# Reading an antibody interface on a MarR-family regulator

An arginine stands out on this patch of the target, with acidic residues close by, so a binder here must deal with both charges at once. The target is a DNA-binding transcriptional regulator of the MarR family, from Pseudonocardiaceae. The binder is an antibody Fv with a heavy chain (HC) and a light chain (LC).

Structures and outcomes alike are computed by prediction, not measured, and real binding may differ.

Target sequence: MYSVGDRFESADVFQLLLAFKRMRSRMQQGMAELGLAPGQEMLLGELWRHDGLSQRELVDRLGVEQSTVAKTVRRLEAGGFVRREPDARDGRVSRVLLADRGRDVRDAVERLWRKVDEEFGAGLDRGERERLVALLAKSFGR

Starting design: VH: QVQLVQSGAEVKKPGASVKVSCKASGYTFTSYLTNWVRQAPGQGLEWMGLIYPKDRYKNYAQKLQGRVTMTTDTSTSTAYMELRSLRSDDTAVYYCARQPITGFLDYWGQGTLVTVSS VL: DIQMTQSPSSLSASVGDRVTITCKASQNIDYLFGWYQQKPGKAPKRLIYSASKLESGVPSRFSGSGSGTEFTLTISNLQPEDFATYYCQQNEDIPPTFGQGTKLEIK

The two are predicted to dock like this:
């Protein structure tokens, strides 16, 4: 029950933004220790879930601009984390595949994700963490 | 303890080739990248390229494309860098250096002086 | 290629001094940056990685700061063994590039 211009309970949105900023800052500290550029872990994460995605599929999954994906893919390729191949069914489509370095960095990134998850959830029990994830998914339509 | 031990100094004539070796010990050779960096006398450091022994991925400095070949022998944990068509301005100390898969150069070989003189 | 410009190119200081060396990147490199020390006749040794992280075994009188395009190495309480040439390096993009070096001399 509210209208445009009414003061909504700002603590909810503001607290979510603060939590995101804290988690992002913590992730960036861990990425710096690993020597990975910001955003590389997210793109590699999509490939670990489903290798051989096109750049358009990566854009859709990551929810970022095409130019950002193209730049990240180029840098990952130059670093030996990924390689590109033409799609078997449509040679005009370029597929991004993990190279051995891209597969090998998975353990280090997943350890960092688990460490950040433990720090984030230290004050929550398992049921509360599961409920929180479910509520976030419901709120954003996932 | 991590060690990279390089082959000895070499003297070459212009137009010749040189192949420098770098034997790794104290770590799993195929789990790290090996980089090559050179330093001309009194000058700074210049990156030459890298190789990942696990999948033999390579990336060479653009100015050296066509003249440089980097290889590995995983049975001896040894990296090699060959530079062909040598010129006098290739006179330098050549270093191999280890790179973790998630980082920068952490351990370096002792260097190999290559002198190119007419 | 990303140019790395160090300043000063050389400096003289006394034992116990605090010295600062700066490095400027020609474009944003986030924190993908390191500092190396090289003594005459020796290979470079990494001091700082990811702009501010101290390598194991490096004394705490060394510190790094900065992100983006401007980075600083600070040596507090300078010791005789700190006489060396210092290089900055970026690894944000291929090719990795080094600064031209800063020679630190003891007065």
């Amino acid at each position: 029950m509210y209208s445009v211009g009414d003061r909504f309970e700002s603590a909810d949105v503001f607290q979510l933004l603060l939590a995101f900023k804290r988690m992002r800052s913590r992730m960036q500290q861990g990425m710096a220790e690993l020597g990975l550029a910001p955003g590389q872990e997210m793109l590699l994460g999509e490939l670990w879930r489903h290798d051989g995605l096109s750049q358009r599929e990566l854009v859709d999954r990551l929810g970022v601009e095409q130019s950002t994906v193209a730049k990240t893919v180029r840098r990952l390729e130059a670093g030996g984390f990924v390689r590109r191949e033409p799609d078997a069914r449509d040679g005009r489509v370029s597929r991004v595949l993990l190279a051995d370095r891209g597969r090998d960095v998975r353990d280090a990134v997943e350890r960092l994700w688990r460490k950040v998850d433990e720090e984030f959830g230290a004050g929550l029990d398992r049921g509360e963490r599961e409920r929180l994830v479910a509520l976030l998914a419901k709120s954003f339509g996932r | 303890q991590v060690q990279l031990v390089q082959s000895g100094a070499e003297v070459k004539k212009p137009g010749a080739s040189v192949k420098v070796s770098c034997k790794a010990s104290g770590y799993t050779f195929t789990s790290y990248l090996t980089n090559w960096v050179r330093q001309a006398p009194g000058q700074g450091l210049e990156w030459m390229g890298l190789i990942y022994p696990k999948d033999r991925y390579k990336n060479y400095a653009q100015k050296l494309q066509g003249r440089v070949t980097m290889t590995t022998d995983t049975s001896t944990s040894t990296a090699y860098m060959e530079l062909r068509s040598l010129r006098s301005d290739d006179t330098a100390v050549y270093y191999c250096a280890r790179q973790p898969i998630t980082g920068f150069l952490d351990y370096w070989g002792q260097g190999t002086l290559v002198t190119v003189s007419s | 290629d990303i140019q790395m410009t160090q300043s000063p190119s050389s400096l003289s200081a006394s034992v116990g001094d605090r010295v600062t060396i700066t490095c400027k990147a020609s474009q944003n490199i986030d924190y993908l940056f390191g500092w190396y020390q090289q003594k005459p006749g020796k290979a470079p040794k990494r001091l700082i990685y990811s702009a501010s992280k101290l390598e194991s075994g490096v004394p705490s009188r060394f510190s790094g700061s900065g992100s983006g395009t401007e980075f600083t190495l600070t040596i507090s309480n300078l010791q005789p063994e700190d006489f060396a040439t210092y290089y900055c390096q970026q690894n944000e993009d291929i090719p990795p590039t080094f600064g031209q070096g800063t020679k630190l001399e003891i007065k």

Numbering runs sequentially along each chain shown. The arginine is target R101, flanked by D100 and D104. In the starting model, HC L33, Y52 and I101 all lie against it. The light chain covers a second area around target A32, E33 and R75. Each mutant below is compared with the current lead, which at first is the starting design.

## 1. HC Q99D

Problem: HC Q99 sits in CDR-H3. What is the predicted binding verdict on Q99D?

Solution: Unfavorable: much weaker predicted binding, so the starting design stays the lead. Q99 makes only slight contact with target R101, and the mutant has no reliably modelled contact at this position. An acid near an arginine might look attractive on charge alone, so the contacts don't explain the size of this loss.

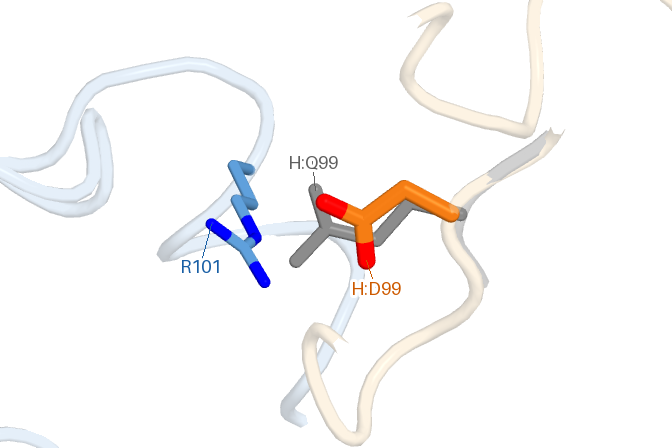
HC Q99D near target R101, with the old side chain gray, the new one orange and the target blue, the mutant being laid onto the earlier pose. Dashes in these pictures mark polar contacts in a single prediction; only those that persist from model to model count as bonds in the text.

## 2. LC Y49K

Problem: LC Y49 is a framework residue beside CDR-L2. Is binding predicted to be impaired by Y49K?

Solution: Yes, impaired, and the lead is unchanged. Y49 rests against target E33, a contact the model no longer places with confidence in the mutant. Lysine carries the opposite charge to E33, yet that doesn't rescue the design. Perhaps the tyrosine's broad aromatic surface matters more here than charge.

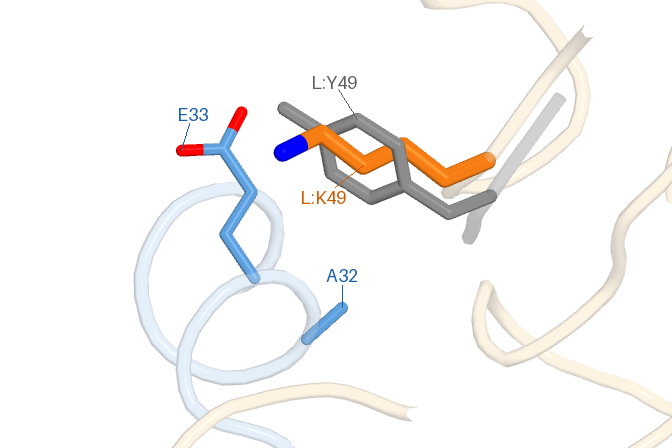
LC Y49K with target A32 and E33.

## 3. LC Q27W

Problem: LC Q27 lies in CDR-L1. Does Q27W make this binder stickier to the target, according to the prediction?

Solution: No, it is predicted to be much less sticky, and the starting design remains the lead. Q27 only grazes target R75, and the model finds no dependable placement for the tryptophan. A likely reason is size: tryptophan is far bulkier than glutamine and may not fit.

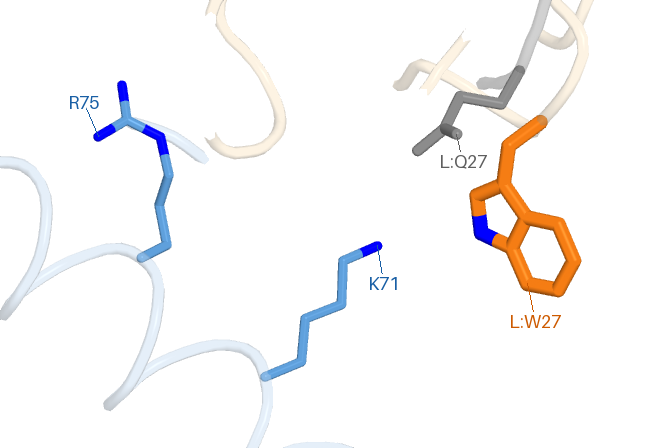
LC Q27W with target K71 and R75.

## 4. HC N59W

Problem: HC N59 belongs to CDR-H2. Could N59W cost the binder some of its predicted grip on the target?

Solution: Yes, the grip is expected to loosen greatly, and the lead stands. The N59 side chain hydrogen-bonds to the backbone of target A78, and no such contact is confidently modelled for the mutant. The small, polar asparagine probably suits this spot better than a large aromatic ring.

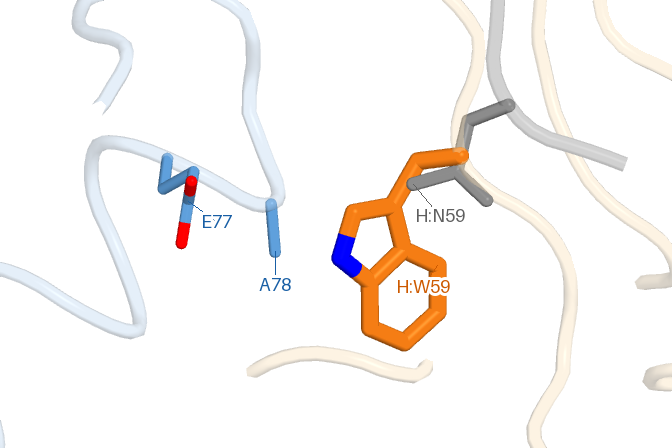
HC N59W with target E77 and A78.

## 5. HC T102I

Problem: HC T102 is in CDR-H3. Does T102I leave predicted binding intact?

Solution: No, it is predicted to impair binding, so the lead is kept. T102 touches target L34 and V105, its side chain hydrogen-bonds to the backbone of L34, and its own backbone pairs with that of G35. The mutant has no trustworthy pose to compare. Isoleucine is greasy enough for L34 and V105 but has no hydroxyl, which may be what is missed.

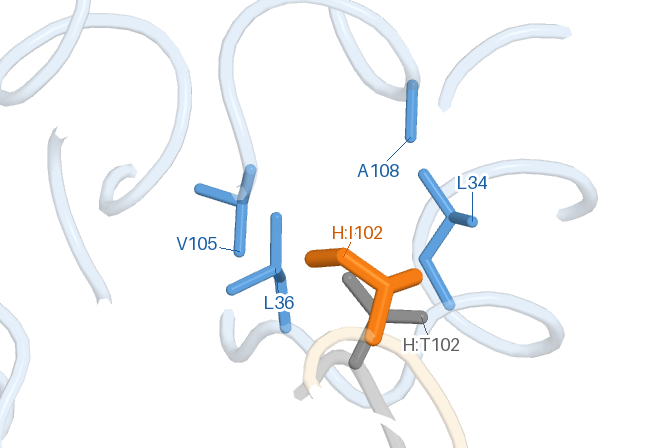
HC T102I with target L34, L36, V105 and A108.

## 6. HC I101D

Problem: HC I101 is the neighbor of T102 in CDR-H3. What is the predicted binding verdict on I101D?

Solution: Unfavorable: binding is predicted to be much weaker, and the starting design is still the lead. I101 lies against target R101, D104 and V105, and its backbone hydrogen-bonds to R101. None of this is confidently retained in the mutant. Aspartate gives up the greasy surface that faces V105 and brings a negative charge toward D104, a plausible cause of the loss.

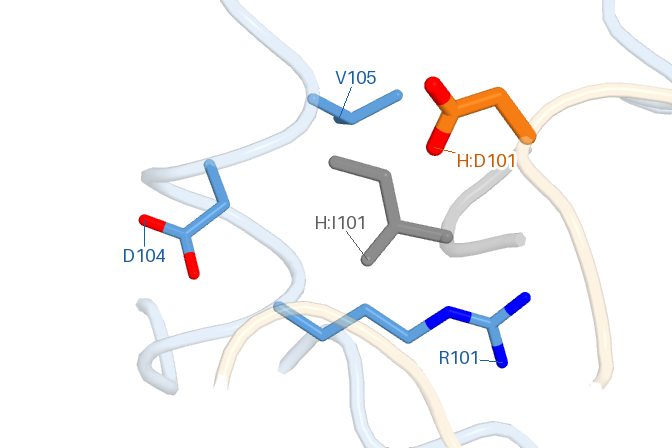
HC I101D with target R101, D104 and V105, the mutant being laid onto the earlier pose.

## 7. HC K54N + HC Y57E + HC I101D

Problem: Two CDR-H2 edits, K54N and Y57E, now join I101D. Is binding predicted to be impaired by the trio?

Solution: Yes, severely, and the lead does not change. K54 forms a salt bridge with target D104 and also touches D100. The Y57 side chain hydrogen-bonds to the backbone of target E77 and A78 and covers G79 and G80. No edited position keeps a firmly modelled contact. I101D alone is already predicted to be very damaging, so what K54N and Y57E add remains unknown.

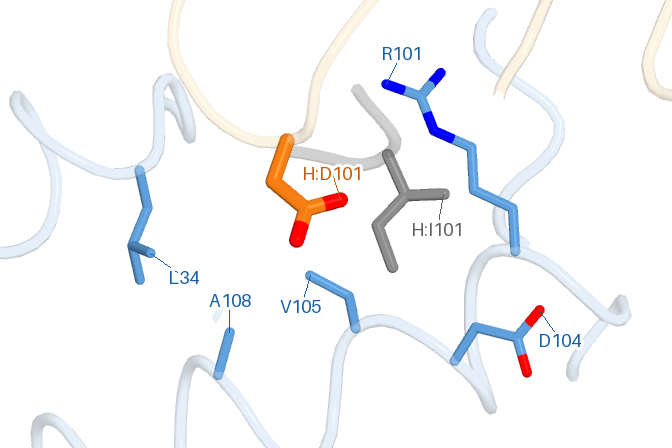
HC I101D, from the triple mutant, with target L34, R101, D104, V105 and A108, laid onto the earlier pose.

## 8. HC Y52T

Problem: HC Y52 is another CDR-H2 residue. Does Y52T make this binder stickier in the prediction?

Solution: No, much less sticky by prediction, and the starting design remains the lead. Y52 lies over target D100 and R101 and hydrogen-bonds to D104. Threonine keeps a hydroxyl but loses the aromatic ring, and its contacts can't be modelled with confidence. The loss of that large surface beside R101 probably hurts.

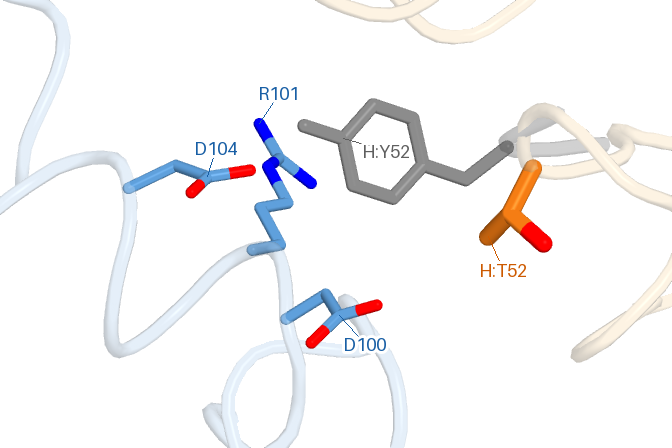
HC Y52T with target D100, R101 and D104, the mutant being laid onto the earlier pose.

## 9. LC Y31L

Problem: LC Y31 sits in CDR-L1. Could Y31L cost the binder some of its predicted grip?

Solution: No, the grip is predicted to tighten, and this mutant becomes the current lead. Y31 touches target A32 and P38, and its side chain hydrogen-bonds to the backbone of L36. L31 gives up that bond and P38, keeps A32 and gains Q29. Elsewhere, HC Y57 now reaches target A78, LC S50 hydrogen-bonds to the backbone of E33, and LC E92 touches A37. A smaller, greasy side chain may simply suit A32 better.

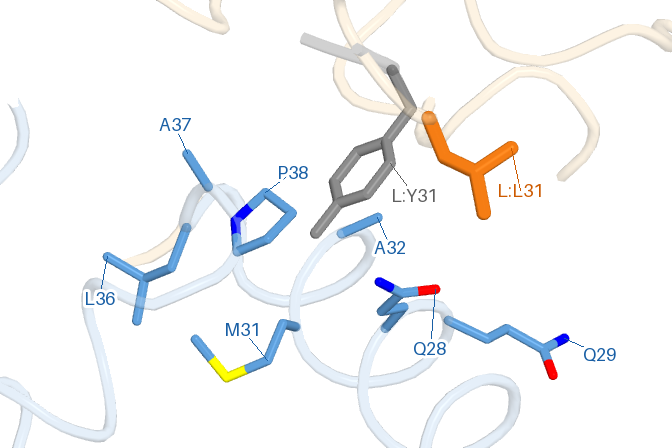
LC Y31L with target Q28, Q29, M31, A32, L36, A37 and P38.

## 10. HC L33D + HC Y52F + HC Y57I

Problem: L33D in CDR-H1 is combined with Y52F and Y57I in CDR-H2, on top of LC L31. Does the set leave predicted binding intact?

Solution: No, it is predicted to impair binding badly, and the LC Y31L design stays the lead. Before the edits, L33 rests on target R101, Y52 contacts D100, R101 and D104, and Y57 spans A78 to G80. The model commits to no contacts for the replacements. Because the edits came together, the loss can't be assigned to any one of them.

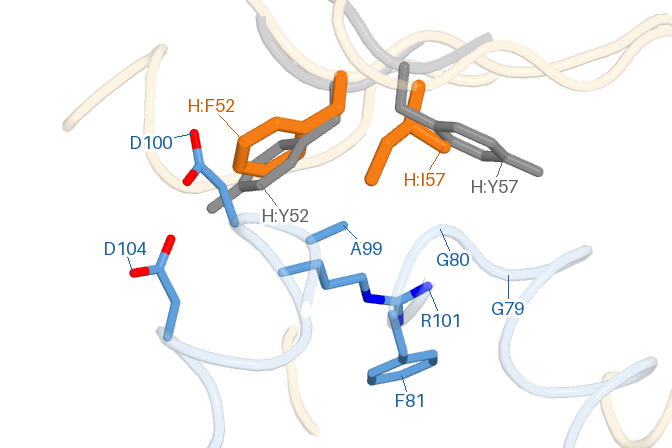
HC Y52F and Y57I, from the triple mutant, with target G79, G80, F81, A99, D100, R101 and D104, laid onto the earlier pose.

## 11. HC Y57F

Problem: Now HC Y57 is edited alone. What is the predicted binding verdict on Y57F?

Solution: Favorable: stronger predicted binding, and the mutant becomes the new lead. F57 loses the side-chain hydrogen bonds to the backbone of target E77 and A78 but still covers A78, G79 and G80. LC E92 also loses its contact with A37. It seems the aromatic ring matters more here than the hydroxyl.

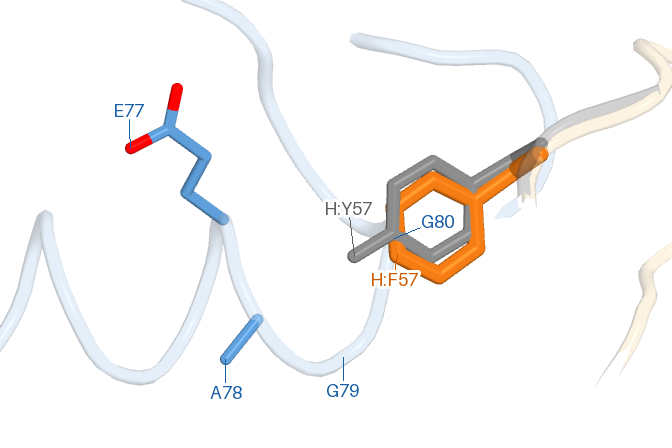
HC Y57F with target E77, A78, G79 and G80.

## 12. HC Y52H + LC D30T + LC E92P

Problem: One CDR-H2 edit, Y52H, joins D30T in CDR-L1 and E92P in CDR-L3. Is binding predicted to be impaired?

Solution: Yes, heavily impaired, so the lead with HC F57 is retained. Y52 bridges target D100, R101 and D104, D30 touches P38, and E92 forms a salt bridge with R75. None of the three replacements has a confident pose. Proline has no charge to offer R75, which may contribute, but the trial can't divide the blame.

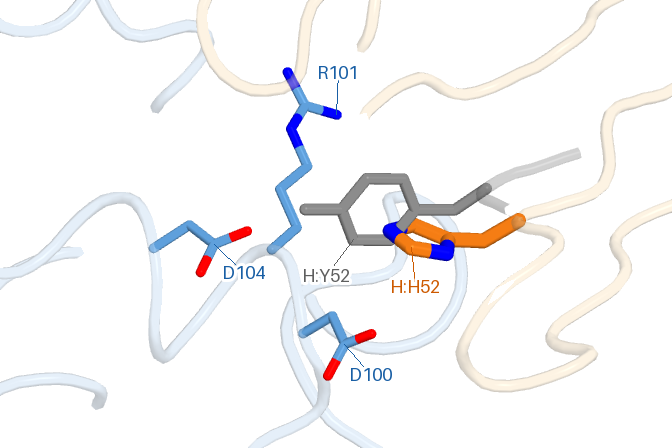
HC Y52H, from the triple mutant, with target D100, R101 and D104.

## 13. HC L105I + LC D30N + LC P96L

Problem: L105I in CDR-H3 is paired with D30N in CDR-L1 and P96L in CDR-L3. Do these edits make the binder stickier in the prediction?

Solution: Yes, stickier by prediction, and this mutant takes over as the lead. HC 105 and LC 96 have no steady target contact before or after. D30 touches target P38, while N30 only brushes A37. Elsewhere, LC Q27 gains a hydrogen bond to target R75 and E92 rests against R75, while S50 loses its bond to the backbone of A32. The contacts don't show which edit helps.

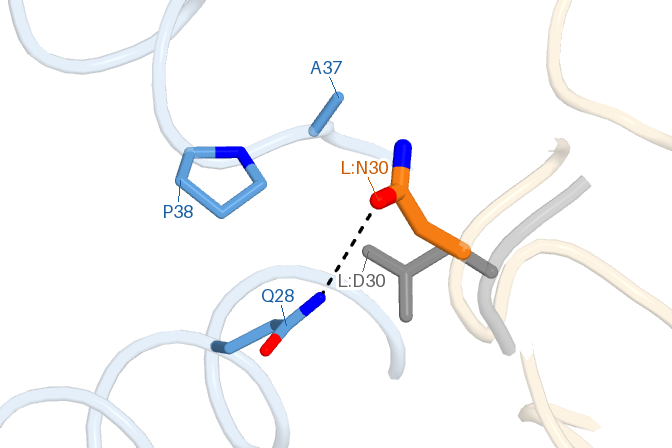
LC D30N, from the triple mutant, with target Q28, A37 and P38.

## 14. HC I101V

Problem: HC I101 returns with a milder edit. Could I101V cost the binder some of its predicted grip?

Solution: No, the grip is predicted to stay about as it was, so the lead carries on without this edit. V101 keeps the backbone hydrogen bond to target R101 and the contacts with R101 and V105, losing only the touch on D104. Valine is slightly smaller but just as greasy, which probably explains the small effect.

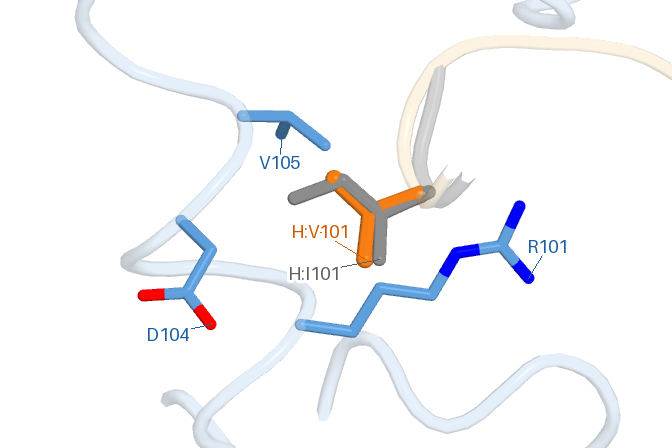
HC I101V with target R101, D104 and V105.

## What this target wants from a binder

The overall best is the lead from problem 13. It carries LC Y31L, HC Y57F, HC L105I, LC D30N and LC P96L, and is predicted to bind far more strongly than the starting design.

Final design: VH: QVQLVQSGAEVKKPGASVKVSCKASGYTFTSYLTNWVRQAPGQGLEWMGLIYPKDRFKNYAQKLQGRVTMTTDTSTSTAYMELRSLRSDDTAVYYCARQPITGFIDYWGQGTLVTVSS VL: DIQMTQSPSSLSASVGDRVTITCKASQNINLLFGWYQQKPGKAPKRLIYSASKLESGVPSRFSGSGSGTEFTLTISNLQPEDFATYYCQQNEDIPLTFGQGTKLEIK

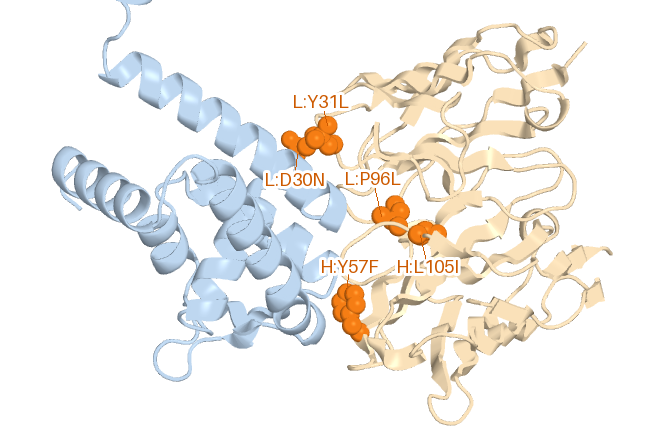
The whole final complex, target pale blue and binder pale orange, with side chains that differ from the start as orange spheres.

Around target R101, D100 and D104, the predictions favor tyrosine at HC 52, since threonine alone is costly; phenylalanine and histidine were tried only in groups. HC 101 wants a greasy side chain, isoleucine or valine, and not aspartate. HC K54 offers a positive charge to D104, and HC L33 covers R101, though neither was tested alone.

Along target A78 to G80, HC 57 favors a phenylalanine ring, and HC 59 favors asparagine over tryptophan. HC T102 is better kept than changed to isoleucine. The final model no longer shows its side-chain hydrogen bond, so the reason stays uncertain.

On the light chain, leucine suits position 31 beside target A32, and tyrosine is preferred to lysine at 49 near E33. In the final model, K53 pairs with E33, while E92 and D93 offer negative charge to R75. Avoid tryptophan at LC 27, and don't assume that an acid near R101 will help: HC Q99D is predicted to be very costly.